A phenylalanine on one helix of the target offers a binder an aromatic surface, a short way from a strand whose backbone is open for pairing. The target is a putative restriction endonuclease domain-containing protein from Clostridium neonatale, possibly a single domain of it, and the binder is a 94-residue minibinder. All structures and binding effects described here are predicted, not measured.

Target sequence: MLLNKIESLLSKNFIINPSTSYLEQINFFDTIIEIVTDNKNNKCYTEKLFLYDKLKVKEYWIIDFNKNHIFIYKLPKDNFDLQIYDLDDDLKTTITKKLQIDI

Starting binder: VLARYTYVGPDYRATVEVYDADEPNQRRIRHRAIPKGAPDSPENELEANAILEPDGSTVVGVQDADDSIRIVRFRPGKPPEEKSFAAYLAEPDQ

Computed backbone of the complex, before any changes:
């Protein structure tokens, strides 16, 4: 089912690792994606999460290739605020190819 | 539901529920924060978000009217811990 969510994402407006210059236009995007590749806690899990919630972002994904999971936040909330998917090597390869990410 | 954690503080109640997967490789978390004395209903929910820590603890950040954030950390077998967002971010190794 994660692959179905990725196909749905690809059919909509999304942005990966948006710069601060996009914050005034952030609601144009259906989904905001932050990519994490190091082993440290970073602002994606804390300050950015609350920022995007305050800005009324619809969906926020954290794709963490270091910790091997994806966090999907539905903002504003539905029945489940956070869905977490664990990643194996095949999923990581598929995701990087579909999203055209160089990590 | 695999687990439910509840915090009752001076200003609000916070609840975290951890659910079983209904898909492969999935975990689901639901949270709520309700002002003290208010009915437990969607229109009374405070702006809040869940943070999952590396050790599996769940943290609920509750946003106040002045945009300040307070957090409640839920650890299995321990009492819930409340602290300011600034103090939370100052912790080593989150």
């Amino acid at each position: 089912m994660l692959l179905n969510k990725i196909e749905s994402l690809l059919s909509k407006n999304f942005i990966i690792n948006p710069s601060t210059s996009y914050l005034e236009q952030i609601n144009f995007f259906d989904t905001i994606i932050e990519i994490v590749t190091d082993n440290k806690n970073n602002k994606c899990y804390t300050e950015k999460l609350f920022l995007y919630d305050k800005l009324k972002v619809k969906e926020y994904w954290i794709i963490d290739f270091n910790k091997n999971h994806i966090f999907i936040y539905k903002l504003p909330k539905d029945n489940f605020d956070l869905q977490i998917y664990d990643l194996d090597d095949d999923l990581k390869t598929t995701i990087t190819k579909k999203l055209q990410i160089d990590i | 539901v695999l687990a439910r954690y509840t915090y009752v503080g001076p200003d609000y109640r916070a609840t975290v529920e951890v659910y079983d997967a209904d898909e492969p490789n999935q975990r689901r978390i639901r949270h709520r924060a309700i002002p003290k004395g208010a009915p437990d209903s969607p229109e009374n929910e405070l702006e809040a978000n869940a943070i999952l820590e590396p050790d599996g603890s769940t943290v609920v950040g509750v946003q106040d009217a002045d945009d300040s954030i307070r957090i409640v950390r839920f650890r299995p077998g321990k009492p819930p811990e409340e602290k300011s967002f600034a103090a939370y971010l100052a912790e080593p190794d989150q």

At the start, binder residues 25 to 29 pair with target residues 81 to 86. Binder Asn49, Ile69 and Phe85 rest against that phenylalanine, Phe50. Each variant is built on the incumbent, the best design so far, and compared with it.

## Variant 1: E47T and A50I

If E47T and A50I are tested together, they should come out ahead of the starting design. Binder Glu47 sits in a loop near the like-charged target Asp53, and threonine removes that repulsion. Binder Ile50 keeps the backbone hydrogen bond to target Tyr73 and adds packing on Leu82. Either could help, and both carry forward.

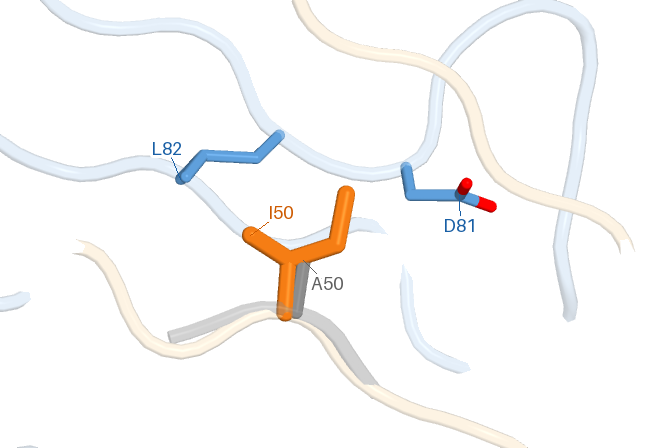
A50I beside target Asp81 and Leu82, with the old side chain gray, the new one orange and target residues blue. Dashes in these pictures mark polar contacts in a single prediction; the text goes by what most predictions agree on, which may be fewer bonds.

## Variant 2: T47P

As a result of T47P, predicted affinity increases. Binder Thr47 only grazes target Asp53, and proline makes no lasting contact, so the interface offers no explanation. Proline may stiffen the loop, and it is kept.

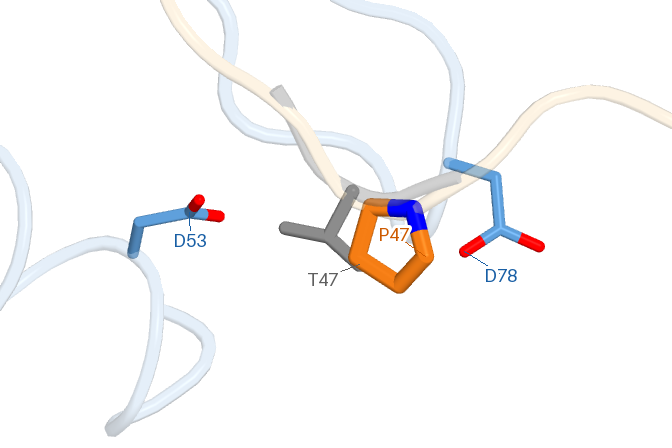
T47P with target Asp53 and Asp78.

## Variant 3: H31F

Once H31F is introduced, the binder is predicted to bind more tightly. In the incumbent, binder His31 has no steady contact. Phe31 packs on target Lys77 and Asp81 and hydrogen-bonds to both through backbone atoms. The more hydrophobic ring probably seats this end of the strand, and it joins the incumbent.

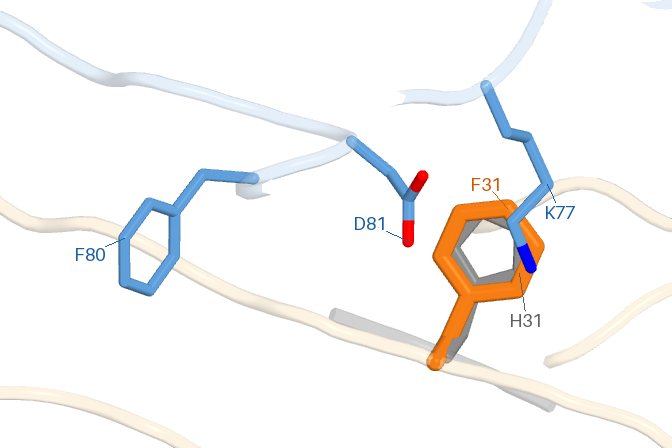
H31F with target Lys77, Phe80 and Asp81.

## Variant 4: F85Y

If F85Y is tested, it should fall far behind the incumbent. Phe85, on the binder's helix, packs on target Thr46, Glu47 and Phe50. Tyrosine hydrogen-bonds to the backbone of Glu47 but packs only on Phe50, suggesting that the hydroxyl costs more in fit than it repays.

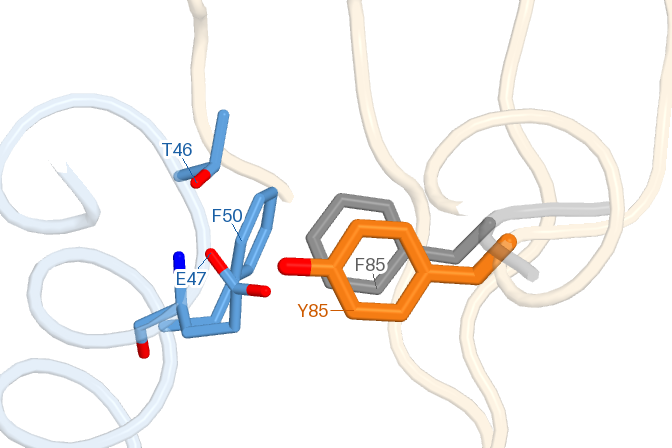
F85Y with target Thr46, Glu47 and Phe50.

## Variant 5: E23L and N49I

With E23L and N49I, predicted affinity drops steeply, and the model finds no reliable placement for the binder. In the incumbent, binder Glu23 hydrogen-bonds to target Tyr85 and the backbone of Met1 and Leu2, while binder Asn49 hydrogen-bonds to target Asp53. Neither replacement side chain can do this, though their effects cannot be separated.

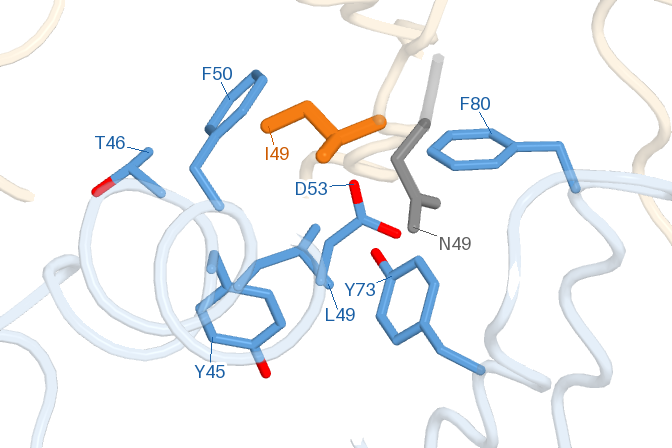
N49I with target residues including Leu49, Phe50, Asp53 and Tyr73.

## Variant 6: Q63K

Once Q63K is made, the binder is expected to bind far more loosely. Both side chains merely brush target Lys54, but binder Asp67 loses its salt bridge to that lysine, and binder Phe85 and Leu89 come off target Thr46. In this pose, the added positive charge may unsettle the ion pair.

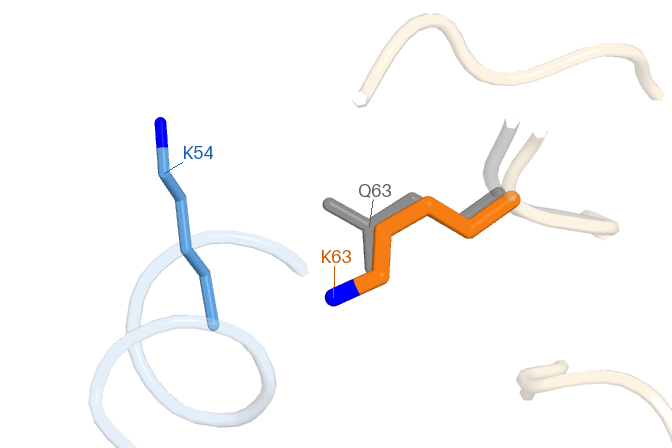
Q63K beside target Lys54.

## Variant 7: F31N and N49Y

Tested together, F31N and N49Y should trail the incumbent by a wide margin. Binder Asn31 gives up the contacts with target Lys77 and Asp81, and binder Glu45 loses its salt bridge to Lys77. Binder Tyr49 retains target Phe50 and Asp53 but trades Leu49 and Tyr73 for Phe80. Either mutation could be responsible.

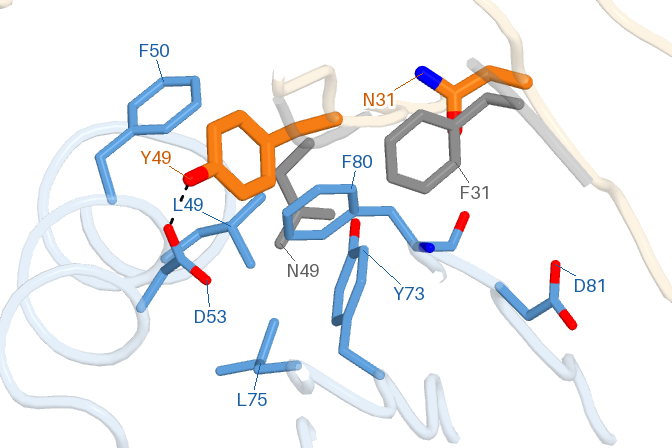
N49Y and F31N with target residues including Phe50, Asp53, Phe80 and Asp81.

## Variant 8: R30E

R30E lowers predicted affinity. Arg30, on the binder's pairing strand, packs on target Asn79 and Phe80 and hydrogen-bonds to the Asn79 backbone. Glutamate loses these contacts and puts a negative charge near target Asp81, where it is probably repelled.

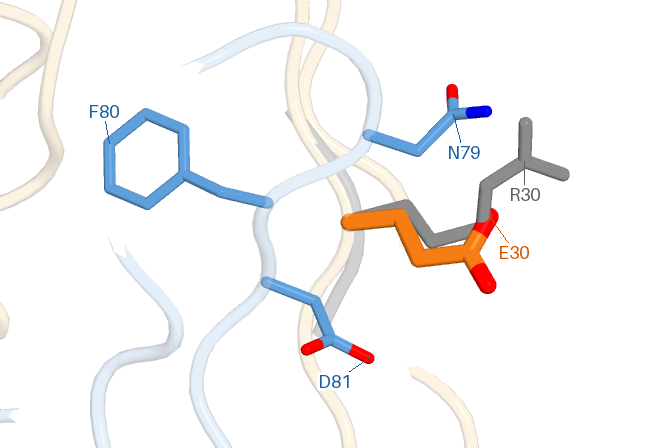
R30E with target Asn79, Phe80 and Asp81.

## Variant 9: N49F, Q63K and Q94N

With N49F, Q63K and Q94N in place, the binder is predicted to bind more tightly. The pose shifts: binder Phe49 packs on target Thr46 and Phe50, and binder Lys63 and Pro47 also settle on Phe50. Binder Asn94 just grazes target Asn39.

Elsewhere, binder Arg28 gains a salt bridge to target Asp81, and binder Phe31 packs on target Tyr73, which loses its hydrogen bond to binder Ile50. Since Q63K fares poorly alone, its effect seems to depend on context. No single mutation can take the credit, and all three carry forward.

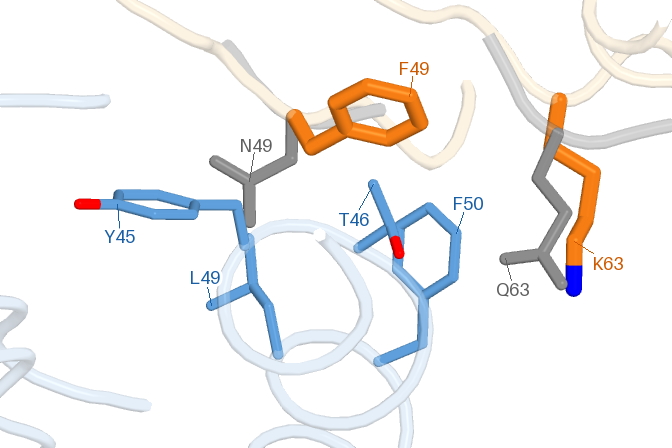
N49F and Q63K with target Tyr45, Thr46, Leu49 and Phe50, the old binder laid onto the new pose.

## Variant 10: F49L and F85Y

If F49L and F85Y are combined, they should land far behind the incumbent. The pose moves again. Binder Leu49 leaves target Thr46 to pack on Leu49, Phe50 and Asp53, and binder Tyr85 meets target Phe50. Binder Pro47 and Phe31 lose their packing, and binder Leu52 loses its backbone hydrogen bond to target Lys67. F85Y is unfavorable alone in the earlier pose, so leucine need not be the cause.

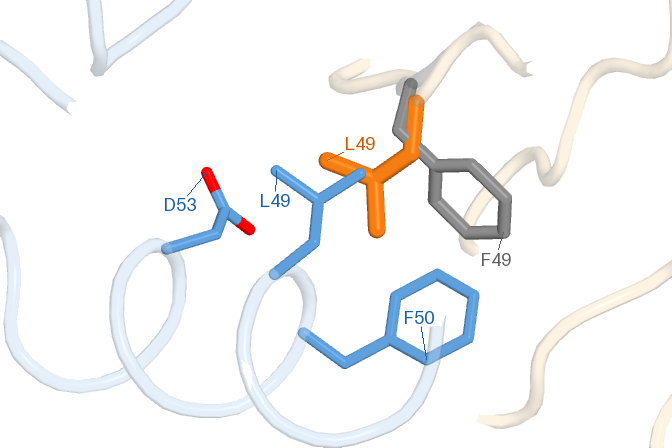
F49L with target Leu49, Phe50 and Asp53, the old binder laid onto the new pose.

## Variant 11: I51A and Y88F

As a result of I51A and Y88F, predicted affinity falls sharply. Binder Ile51 packs on target Asn42 and Tyr45, which alanine does not reach. Binder Phe88 loses the tyrosine's faint touch on Asn42, and the bonds to target Asp81 from Arg28 and to Lys67 from Leu52 disappear. The missing bulk at binder position 51 is a plausible cause, though not isolated.

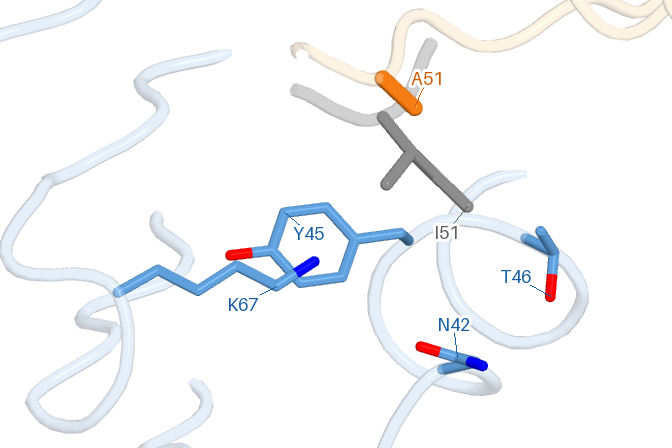
I51A with target Asn42, Tyr45, Thr46 and Lys67.

## Variant 12: A48K and Y88R

Given A48K and Y88R, the binder is expected to bind far more weakly, and no convincing complex emerges. Binder Ala48 lies just within reach of target Leu49, Phe50 and Lys77, so lysine may bring crowding and repulsion. Arginine replaces a binder tyrosine that hardly meets target Asn42, and its share is unknown.

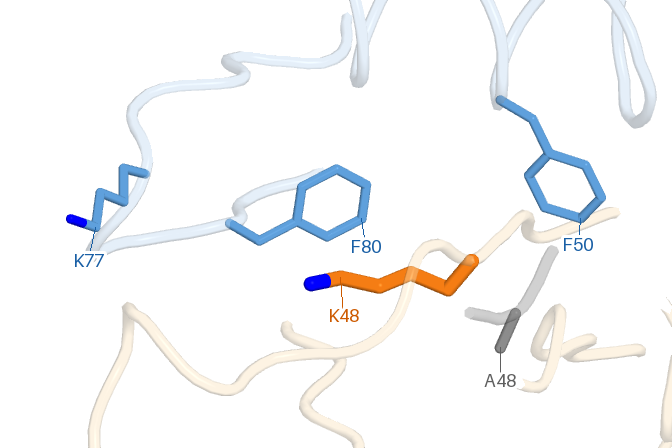
A48K with target Phe50, Lys77 and Phe80.

## Variant 13: Q26M, I51L and E53D

If Q26M, I51L and E53D are tested together, they should finish far behind the incumbent. Binder Met26 still packs on target Tyr85 but lacks glutamine's hydrogen bond. Binder Leu51 keeps target Tyr45 and loses Asn42, and neighboring Leu52 releases target Lys67. Binder position 53 has no steady contact either way. Several small losses may add up.

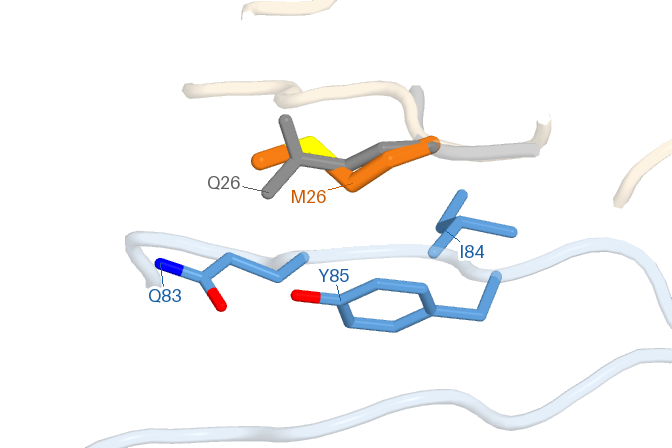
Q26M with target Gln83, Ile84 and Tyr85.

## Variant 14: R28V

With R28V, predicted affinity roughly holds. Binder Arg28 forms a salt bridge with target Asp81, whereas valine simply packs against it. The bridge appears dispensable, or valine's liking for strands compensates. The incumbent keeps arginine.

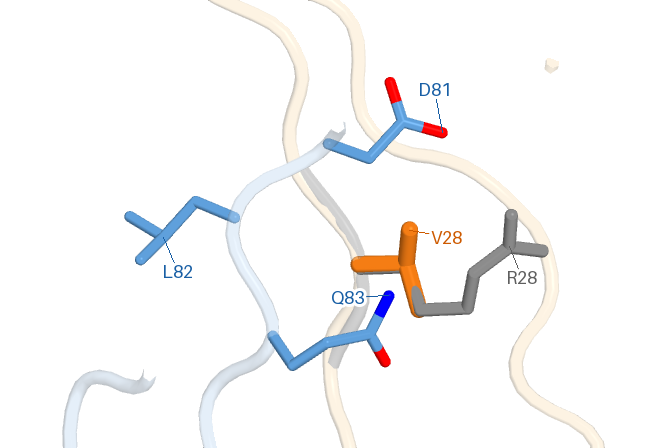
R28V with target Asp81, Leu82 and Gln83.

## Variant 15: F31L

Once F31L is made, the binder is predicted to bind more loosely. Binder Phe31 packs on target Tyr73, while leucine only skims Phe80. Hydrophobicity alone seems insufficient without the ring's reach and flat face.

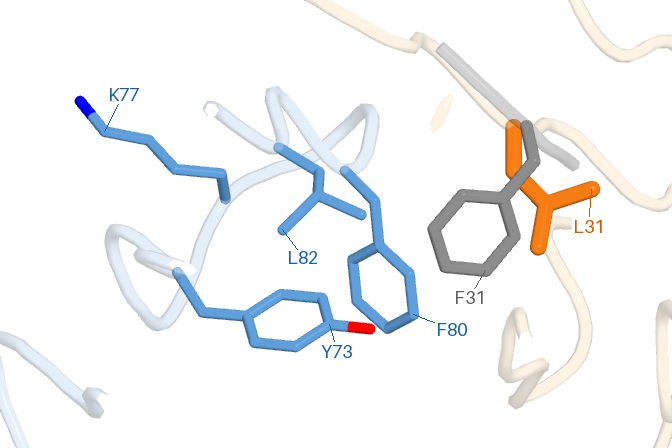
F31L with target Tyr73, Lys77, Phe80 and Leu82.

## Variant 16: I51N

If I51N is tested, it should come out behind the incumbent. Binder Asn51 hydrogen-bonds to target Lys67, but the packing on Asn42 and Tyr45 goes, as does the backbone bond from binder Leu52 to Lys67. The new polar contact apparently cannot replace them.

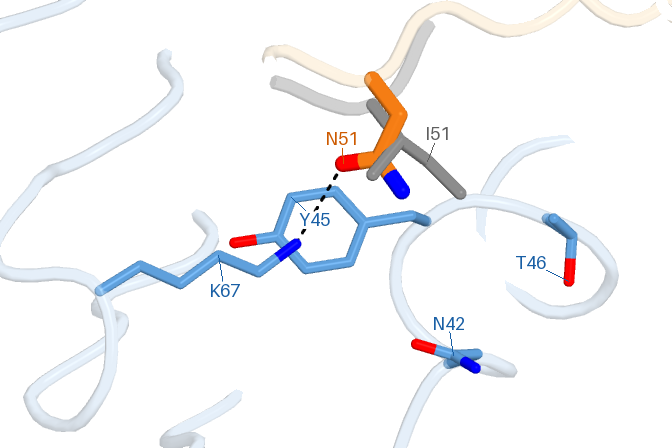
I51N with target Asn42, Tyr45, Thr46 and Lys67.

## Variant 17: I50A

As a result of I50A, predicted affinity decreases greatly. Binder Ile50 only lightly touches target Tyr45, Phe71, Tyr73 and Leu82. Alanine regains the backbone hydrogen bond to Tyr73, but binder Leu52 loses target Lys67 and Phe71, and binder Arg27 stops packing on target Ile84. Isoleucine probably fills space that keeps its neighbors in position.

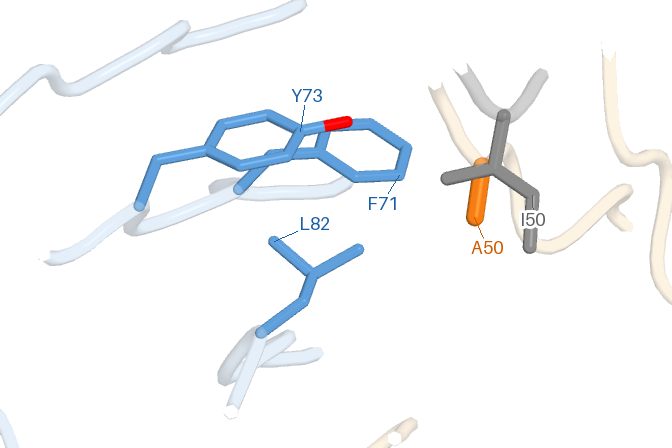
I50A with target Phe71, Tyr73 and Leu82.

## What the target wants

The best design is variant 9, which carries H31F, E47P, N49F, A50I, Q63K and Q94N. It is predicted to bind far better than the start, with a confidently modelled interface.

Final binder: VLARYTYVGPDYRATVEVYDADEPNQRRIRFRAIPKGAPDSPENELPAFIILEPDGSTVVGVKDADDSIRIVRFRPGKPPEEKSFAAYLAEPDN

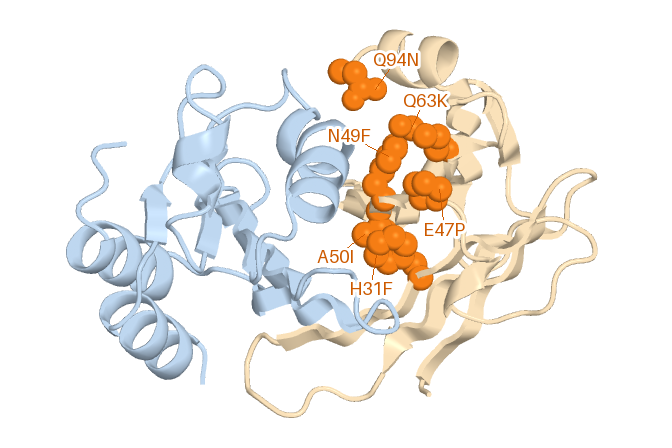
The final complex, with the target pale blue, the binder pale orange and side chains that differ from the start as orange spheres.

The predictions favor a strand paired with target Leu82, Ile84 and Asp86 through the backbone of binder Ile29, Arg27 and Asn25. Binder Glu23 and Gln26 supply hydrogen bonds to target Tyr85, although neither is tested alone. Near target Asp81, arginine is favored over glutamate at binder position 30, while position 28 accepts valine. Phenylalanine is preferred at position 31, against target Tyr73.

They also favor hydrophobic packing beside that strand. Binder Ile50 and Ile51 supply branched bulk, and Leu52 lies on target Phe71 and Ile84 with its backbone bonded to Lys67. Binder Pro47, Phe49 and Lys63 surround target Phe50, the last two supported only as part of a joint change.

The predictions argue against shrinking binder position 50, putting asparagine at 51 or tyrosine at 85, and, less certainly, placing a long cation at 48. On this surface, a new hydrogen bond is not expected to make up for lost packing.